# Design review: a minibinder against a NIPSNAP family protein

## The target and its site

The target was a NIPSNAP family containing protein from Pseudomonadota, and the binder was a helical miniprotein of 92 residues.

Target sequence: MLLDVRTYKIKPGCMAPHLELYGRLGYPVQLKYLGEPLCFAQAETGELNSIVHVWVYDSAADREQKRGRMAQDPDWKNYLSESARAGYILEQKNSLMTPTAFAPPIPKRSI

Starting binder: QKLTEEEANLIRVLLHVMAVVAKKEKDGNLKINKKALGPSSLEWFEKAVRFIKKKYGLTPNEFIRSPELRKLVKEYGGSMASSLRKIQKKLQ

Structure prediction before any mutation:
């Protein structure tokens, strides 16, 4: 099991329009290819205007295959272009992680 | 009977589109502006519409109000539950 923990910094005042754009153009494509994320949250306190997504894969090979198919979808390419043009995302980072020995059970993401 | 992985994910996409993209009309029904989605996402939403019609005999607006959806939410939870809560708020 491989976790892709992704963090985004959103331009102040742009969270609502970012979530509208992503929810309409981005997230439906990710559901198609990646299935349901483990977590999708925005900061309540601390580093305001930040978002975390957590995606679950069976392996690095599974991640490569699913993201590769998604990357070829014209709707994903269009979302990336629209997002870049909008300029709501200031920074993005990811960390590939494996569950620790004491991790609570992580639900299988069936797609 | 249990859904396949693809069938469950079709329902997740349909519910997300109804929850986030669709707007409530005067008749109390949710309607999508098909131009608000990209062609691939629209195609997959329409596949989900055909799937629920074939399996349950329901339209999207009937399905979101149905005992069939409530049973699926109890079984699958997750984003199906979150989407249903948003849909119910819109329909109030």
């Amino acid at each position: 099991m491989l976790l892709d923990v992704r963090t985004y910094k959103i331009k102040p005042g742009c969270m609502a329009p970012h979530l509208e754009l992503y929810g309409r153009l981005g997230y439906p494509v990710q559901l198609k290819y990646l299935g349901e994320p483990l977590c999708f949250a925005q900061a309540e306190t601390g580093e305001l205007n930040s978002i975390v997504h957590v995606w679950v894969y069976d392996s690095a090979a599974d991640r490569e295959q699913k993201r590769g198919r998604m990357a070829q979808d014209p709707d994903w390419k269009n979302y990336l272009s629209e997002s870049a043009r909008a300029g709501y995302i200031l920074e993005q980072k990811n960390s590939l992680m494996t569950p620790t020995a004491f991790a609570p059970p992580i639900p299988k993401r069936s797609i | 009977q249990k859904l396949t992985e693809e069938e469950a994910n079709l329902i997740r996409v349909l519910l997300h589109v109804m929850a986030v993209v669709a707007k409530k009309e005067k008749d109390g029904n949710l309607k999508i502006n098909k131009k608000a989605l990209g062609p691939s996402s629209l195609e997959w939403f329409e596949k989900a519409v055909r799937f629920i019609k074939k399996k349950y005999g329901l339209t999207p607006n009937e399905f979101i109000r149905s005992p069939e959806l409530r049973k699926l939410v109890k079984e699958y939870g997750g984003s199906m539950a979150s989407s249903l809560r948003k849909i119910q708020k819109k329909l109030q």

The site centred on the target's helical stretch from G23 to Y33, where Y27, P28, V29 and L31 offered nonpolar surface between the basic R24 and K32. Target E36, K66, D73 to D75 and R109 to I111 bordered it. The starting binder engaged the site with helix 1, helix 2 and S79 of helix 5.

Every structure and outcome here came from computation, and none from an assay. Each candidate was made from the best design so far, called the parent, and compared with it. All changes were to the binder.

## Helix 2 and the contacts around target E36

The first candidate was S41T+S79K. Binder S41, in helix 2, made a backbone hydrogen bond to target D75, while S79 lay against target E36 and bonded to it through both backbone and side chain. At a quick pass, the pair seemed to hurt predicted binding, and it was dropped. T41 added contact with target P28. K79 reached target Y27 but lost the side-chain bond to E36 and formed no salt bridge in its place. Neither change could be blamed alone.

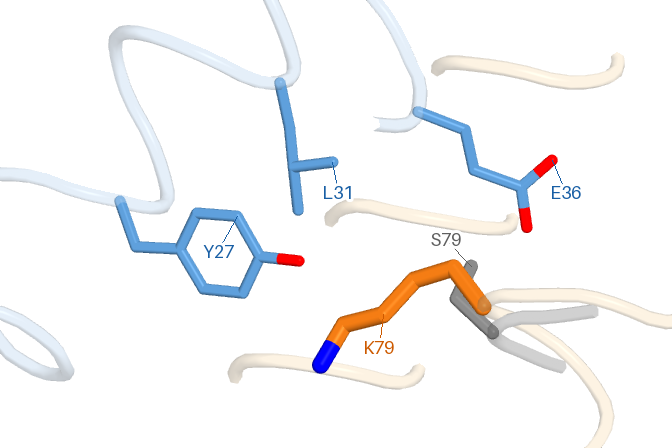
S79K is shown with the old side chain in gray, the new one in orange, and target Y27, L31 and E36 in blue. Each close-up shows one of several predicted models, with close polar atoms joined by dashes; some don't hold up in repeat predictions, and the text doesn't count them.

S40Q+S41Y enlarged adjacent serines in helix 2. Both made backbone hydrogen bonds to target D75, and S40 also bonded to target K32 and D73. Frankly, the modelled mutant looked like a long step backward. It could not be placed reliably on the target, so crowding of a snug polar contact was only a possible explanation.

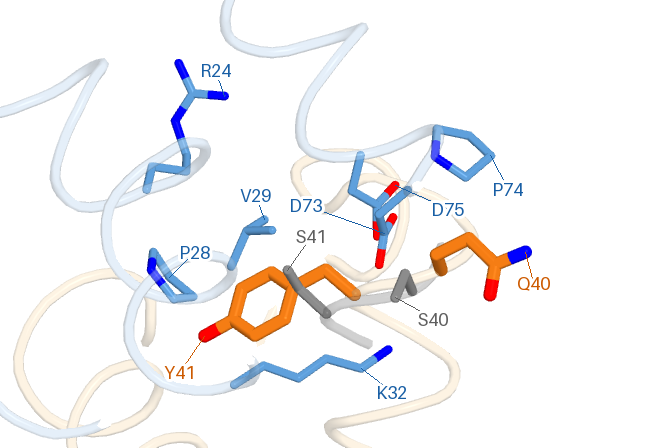
S40Q+S41Y is shown with target R24, P28, V29, K32 and D73 to D75.

S41K+W44Q replaced the serine beside target D75 and the helix 2 tryptophan that rested on target K32. With both applied, contact with the target was expected to weaken sharply. No dependable bound arrangement emerged. A positive charge near K32 and the loss of an aromatic surface were both plausible causes.

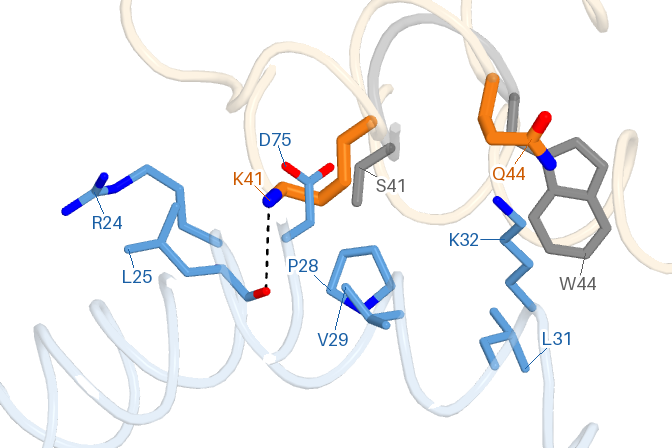
S41K+W44Q appears with target residues including P28, V29, K32 and D75.

S79A removed the helix 5 hydroxyl that bonded to target E36. With alanine introduced, binding was predicted to stay about the same, and the parent was kept. The backbone bond to E36 survived, while binder E5 gained a salt bridge to target K66 and binder R12 met target L31. The hydroxyl appeared dispensable.

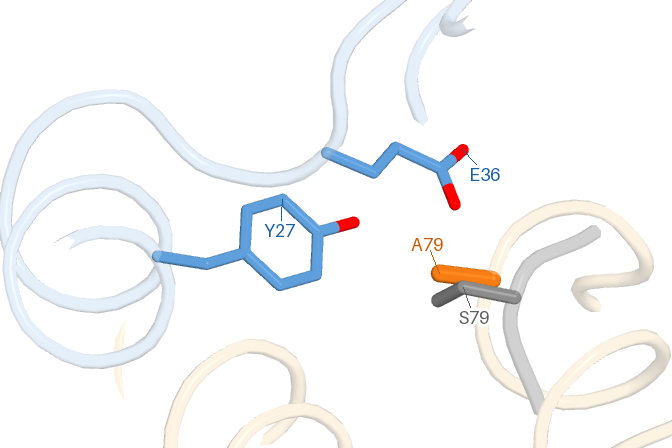
S79A is shown beside target Y27 and E36.

R12L+L37F altered the helix 1 arginine that formed a salt bridge with target E36 and a loop leucine that grazed target R24. The variant's predicted affinity sank far below the parent's. L12 lay against target L31 and E36 without pairing the charge, F37 only brushed target R24 and L25, and binder V21 lost contact with R24. The missing salt bridge was a likely cost, though the two changes were not separated.

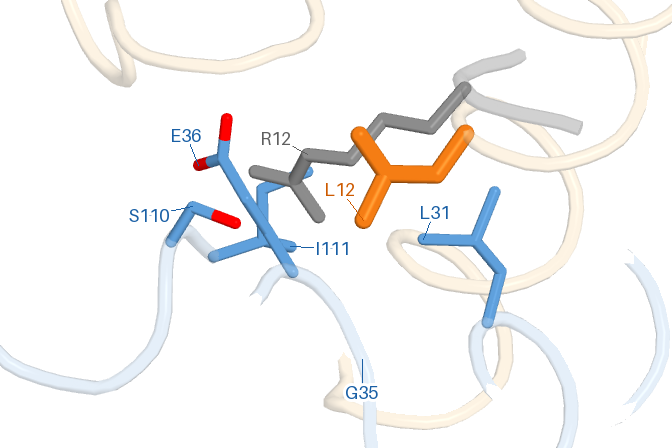
R12L appears with target L31, G35, E36, S110 and I111.

S41D put an acid at the helix 2 position whose backbone bonded to target D75. In brief, it seemed to hurt predicted binding badly. D41 kept that bond and formed a salt bridge with target K32, but sat close to the negative charge of D75. The binder shifted, and despite some new contacts, its N9 lost a hydrogen bond to the backbone of target L31. Repulsion probably outweighed the new pairing.

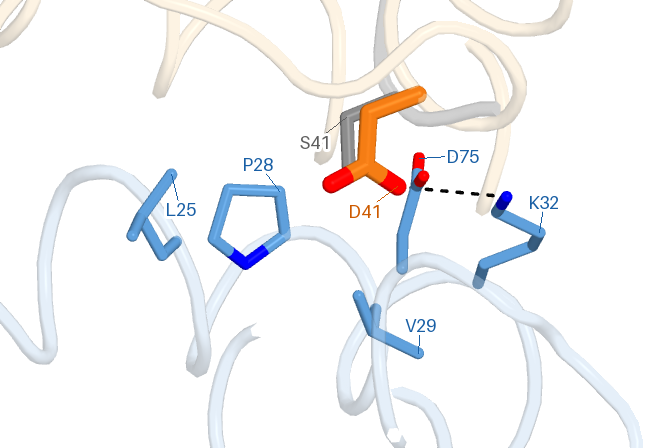
S41D is shown among target L25, P28, V29, K32 and D75.

R12K substituted another basic residue for the arginine paired with target E36. The mutant looked, in the prediction, like a step backward. K12 retained both the packing and the salt bridge, so the contacts did not explain the loss. Arginine's broad guanidinium group may have suited the carboxylate better than lysine's amine.

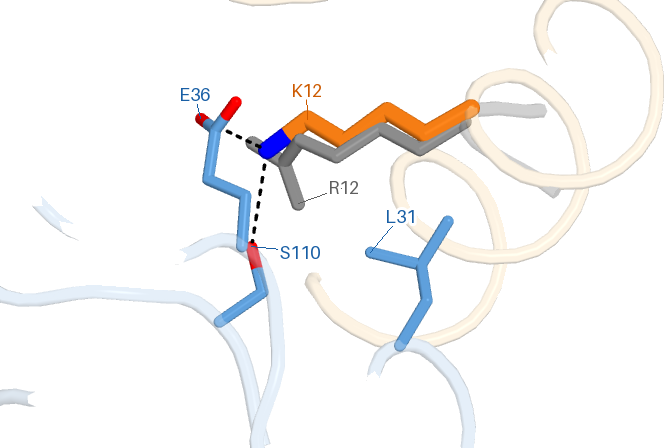
R12K is drawn with target L31, E36 and S110.

## Helices 1 and 2 near target P28

H16L replaced a helix 1 histidine that lay against target G23, Y27 and P28 and hydrogen-bonded to the G23 backbone. When it was applied, the modelled association weakened greatly. L16 still touched Y27 and P28 but lost its hold on G23. Leucine has no polar side-chain atom, which suggested that the bond mattered and nonpolar bulk could not replace it.

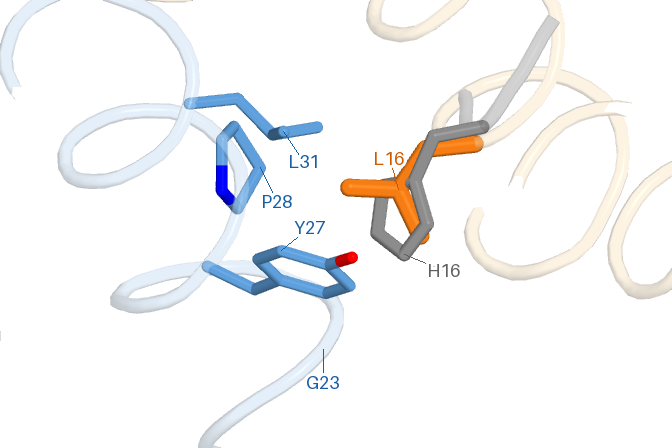
H16L is shown against target G23, Y27, P28 and L31.

S41I placed a branched hydrocarbon in helix 2, where serine had offered only its backbone bond to target D75. With this change, binding was predicted to improve, and the candidate became the parent. I41 kept the bond and settled against target P28 and V29. Binder E5, R12 and V13 gained contacts with target K66, L31 and K32 respectively, while binder V21 and S79 lost some packing. Isoleucine probably helped by covering nonpolar surface without bringing a charge near D75.

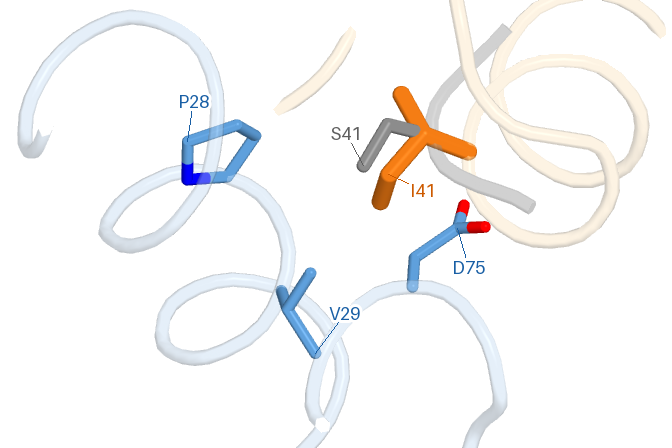
S41I is shown with target P28, V29 and D75.

## The borders at target E36, D75 and R24

S79G removed the side chain from the helix 5 serine, which still hydrogen-bonded to target E36. The variant's computed affinity stayed about level with the parent's, and serine was retained. G79 preserved the backbone bond, although binder V13 lost contact with target K32. As with alanine, the side-chain bond seemed to contribute little.

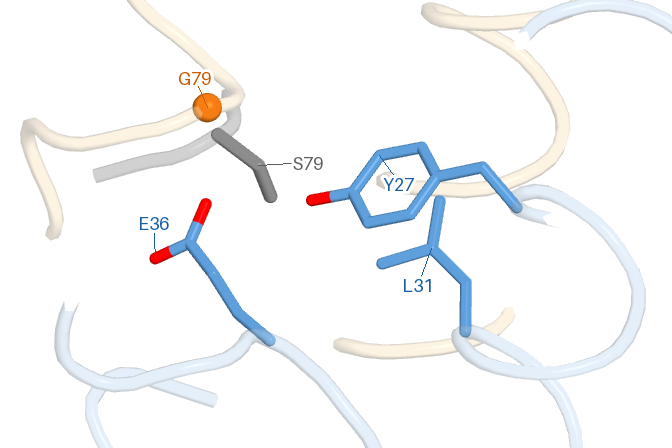
S79G appears with target Y27, L31 and E36.

N9D+G38N changed a helix 1 asparagine that, in this parent, only skimmed target L31, K32 and G35, and a loop glycine at the edge of target D75. On a quick reading, the pair seemed to hurt predicted binding severely. The binder's placement became uncertain, leaving no contacts to interpret. Aspartate cannot donate the hydrogen bond that N9 had made in the starting design, and the loop may have needed glycine's flexibility, but neither idea was tested alone.

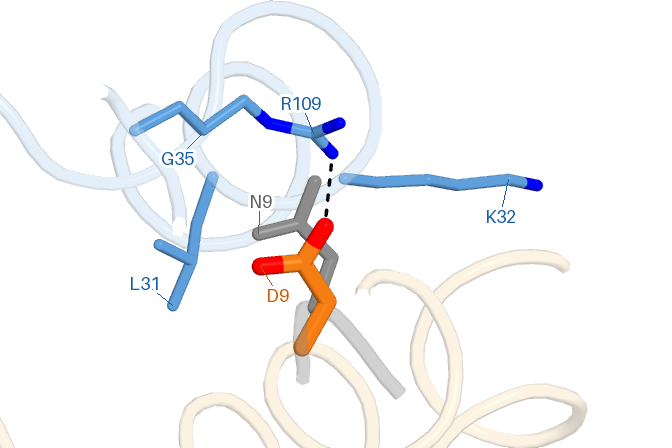
N9D is drawn with target L31, K32, G35 and R109.

P39E replaced a proline at the start of helix 2 that had only glancing contact with target D75. Honestly, the computed mutant looked like a setback. E39 gained a backbone hydrogen bond to D75, but the loss of proline's rigidity, or an acid placed near another acid, may have cost more.

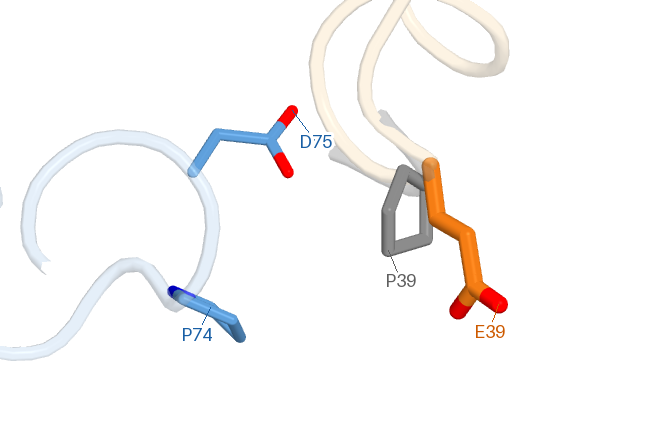
P39E is shown beside target P74 and D75.

V21Y enlarged a helix 1 valine that no longer had a consistent contact with the target. Once it was applied, binding was expected to strengthen, and the change was carried forward with I41. Y21 lay along target R24 and hydrogen-bonded to its backbone. Binder V20 also met R24, and binder N9 gained packing against target L31. Tyrosine's length and hydroxyl probably bridged a gap that valine could not.

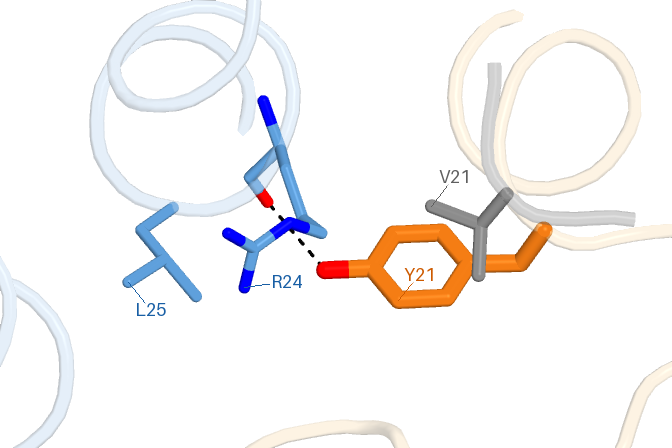
V21Y is shown with target R24 and L25.

P39A put a small, neutral residue in place of the helix 2 proline, which lightly touched target P74 and D75. With alanine introduced, binding was predicted to weaken greatly. A39 still grazed D75, so the contacts explained little. Since both glutamate and alanine had lost ground, charge alone was an unlikely cause, and proline probably helped shape the start of the helix.

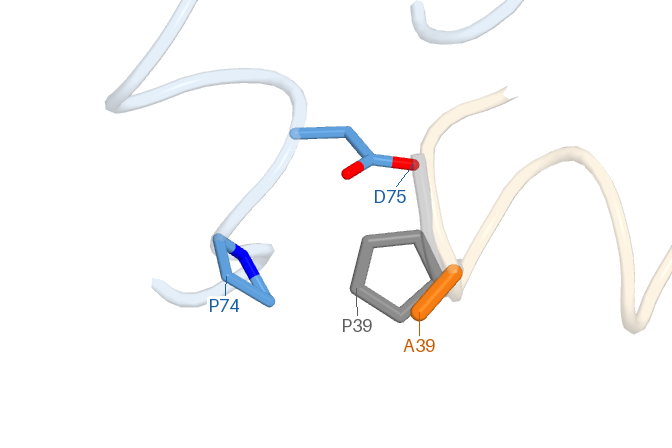
P39A appears next to target P74 and D75.

## Outlying binder positions and the target's R24 to K32 helix

P67K changed a helix 4 proline that made no lasting contact with the target. The variant's predicted affinity remained about level with the parent's, and the change was not kept. K67 did not engage the target either, consistent with a position outside the interface.

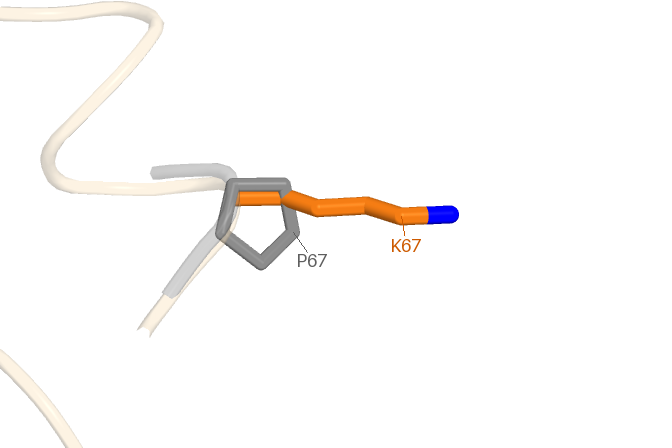
P67K is shown with no target residue near enough to be drawn.

L42K+W44Y altered two helix 2 residues, a leucine with no regular target contact and the tryptophan lying on target K32. At a quick pass, the pair seemed to help predicted binding, and both changes entered the parent. Y44 still rested on K32 and K42 found no steady partner, so the contacts did not account for the gain. A better-fitting ring or a more polar outer surface could have helped, but neither change could take the credit alone.

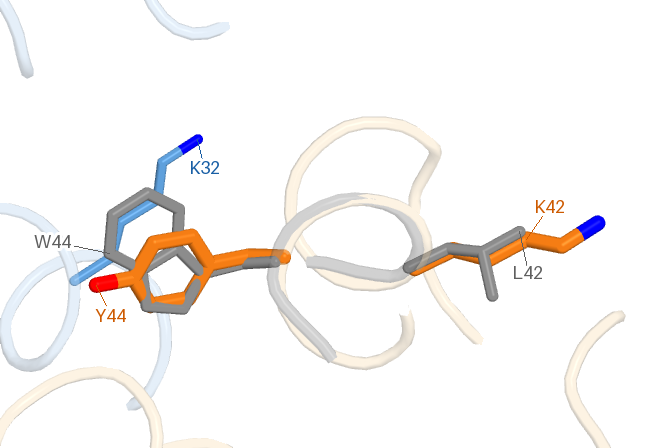
L42K+W44Y is shown with target K32.

Y44D exchanged the ring resting on target K32 for a short acidic side chain. Frankly, the modelled mutant looked like a major step backward. No reliable bound position was found, despite the apparent opportunity for a salt bridge. With tryptophan and tyrosine both accommodated, the position probably needed a broad ring against the lysine more than an opposite charge.

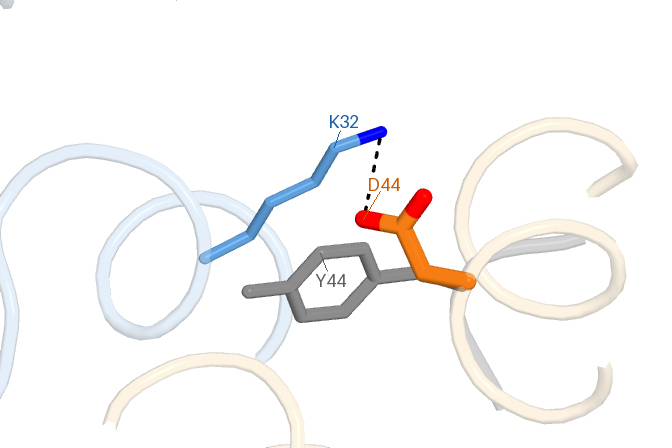
Y44D is drawn beside target K32.

Y21V+I41S restored two starting residues, removing the tyrosine bonded to target R24 and the isoleucine covering target P28 and V29. When both were applied, predicted binding weakened sharply. V21 touched R24 without a hydrogen bond, and S41 kept only its backbone bond to target D75. Helix 1 gained contacts with target G23 and I111 but lost others with R24, L31 and K32. The result agreed with the earlier separate gains from Y21 and I41.

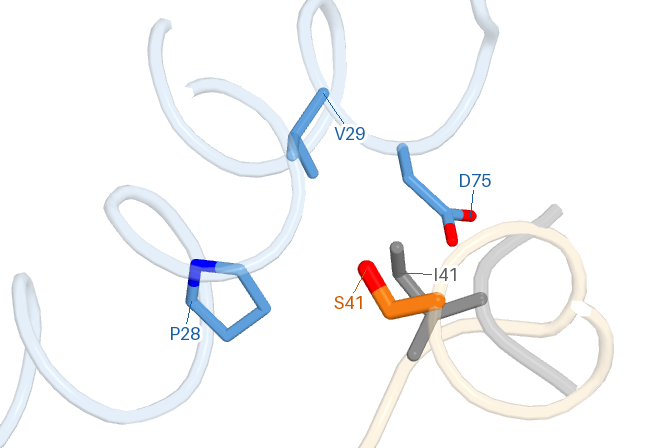
I41S is shown with target P28, V29 and D75.

L3M changed a loop leucine near the binder's N terminus that had no stable target contact. With methionine introduced, binding was expected to stay about the same, and the parent stood. M3 likewise found no steady partner, which probably explained the indifference.

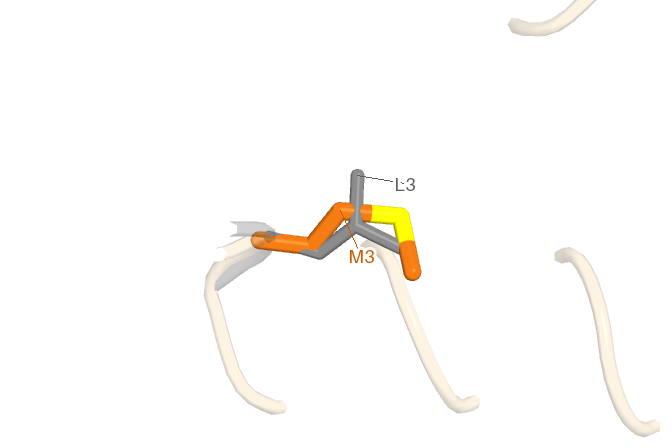
L3M appears with no target residue close enough to be drawn.

## The whole interface

The best design was S41I+V21Y+L42K+W44Y. It was predicted to bind far better than the starting binder, and its interface was modelled with confidence.

Final binder: QKLTEEEANLIRVLLHVMAVYAKKEKDGNLKINKKALGPSIKEYFEKAVRFIKKKYGLTPNEFIRSPELRKLVKEYGGSMASSLRKIQKKLQ

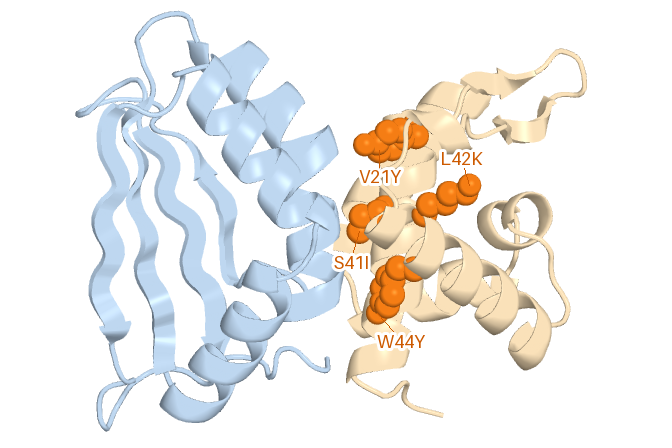
The final complex is shown with the target in pale blue, the binder in pale orange, and side chains that differ from the start as orange spheres.

On binder helix 1, the predictions favored side chains that combined packing with a polar contact: arginine at 12 for target E36, histidine at 16 for the target G23 backbone, and tyrosine at 21 for target R24. Leucine at 16 fared poorly, and even lysine fell short at 12. Binder E5, N9, V13 and V20 completed this face, although none was changed alone.

On helix 2, the predictions favored proline at 39, isoleucine at 41 against target P28 and V29, and an aromatic ring at 44 against target K32, best seen as tyrosine alongside binder K42. Serine at 40 supplied hydrogen bonds to target K32, D73 and D75. Position 79 accepted small residues that kept the backbone bond to target E36, while the changes at 3 and 67 made little difference.

The predictions argued against acids at binder 39, 41 and 44, and, less specifically, against the pairs that placed tyrosine or lysine at 41 or altered N9 and G38. Overall, they favored covering the target's nonpolar surface and bonding to its backbone, while preserving the R12 salt bridge, over adding new charges to the interface.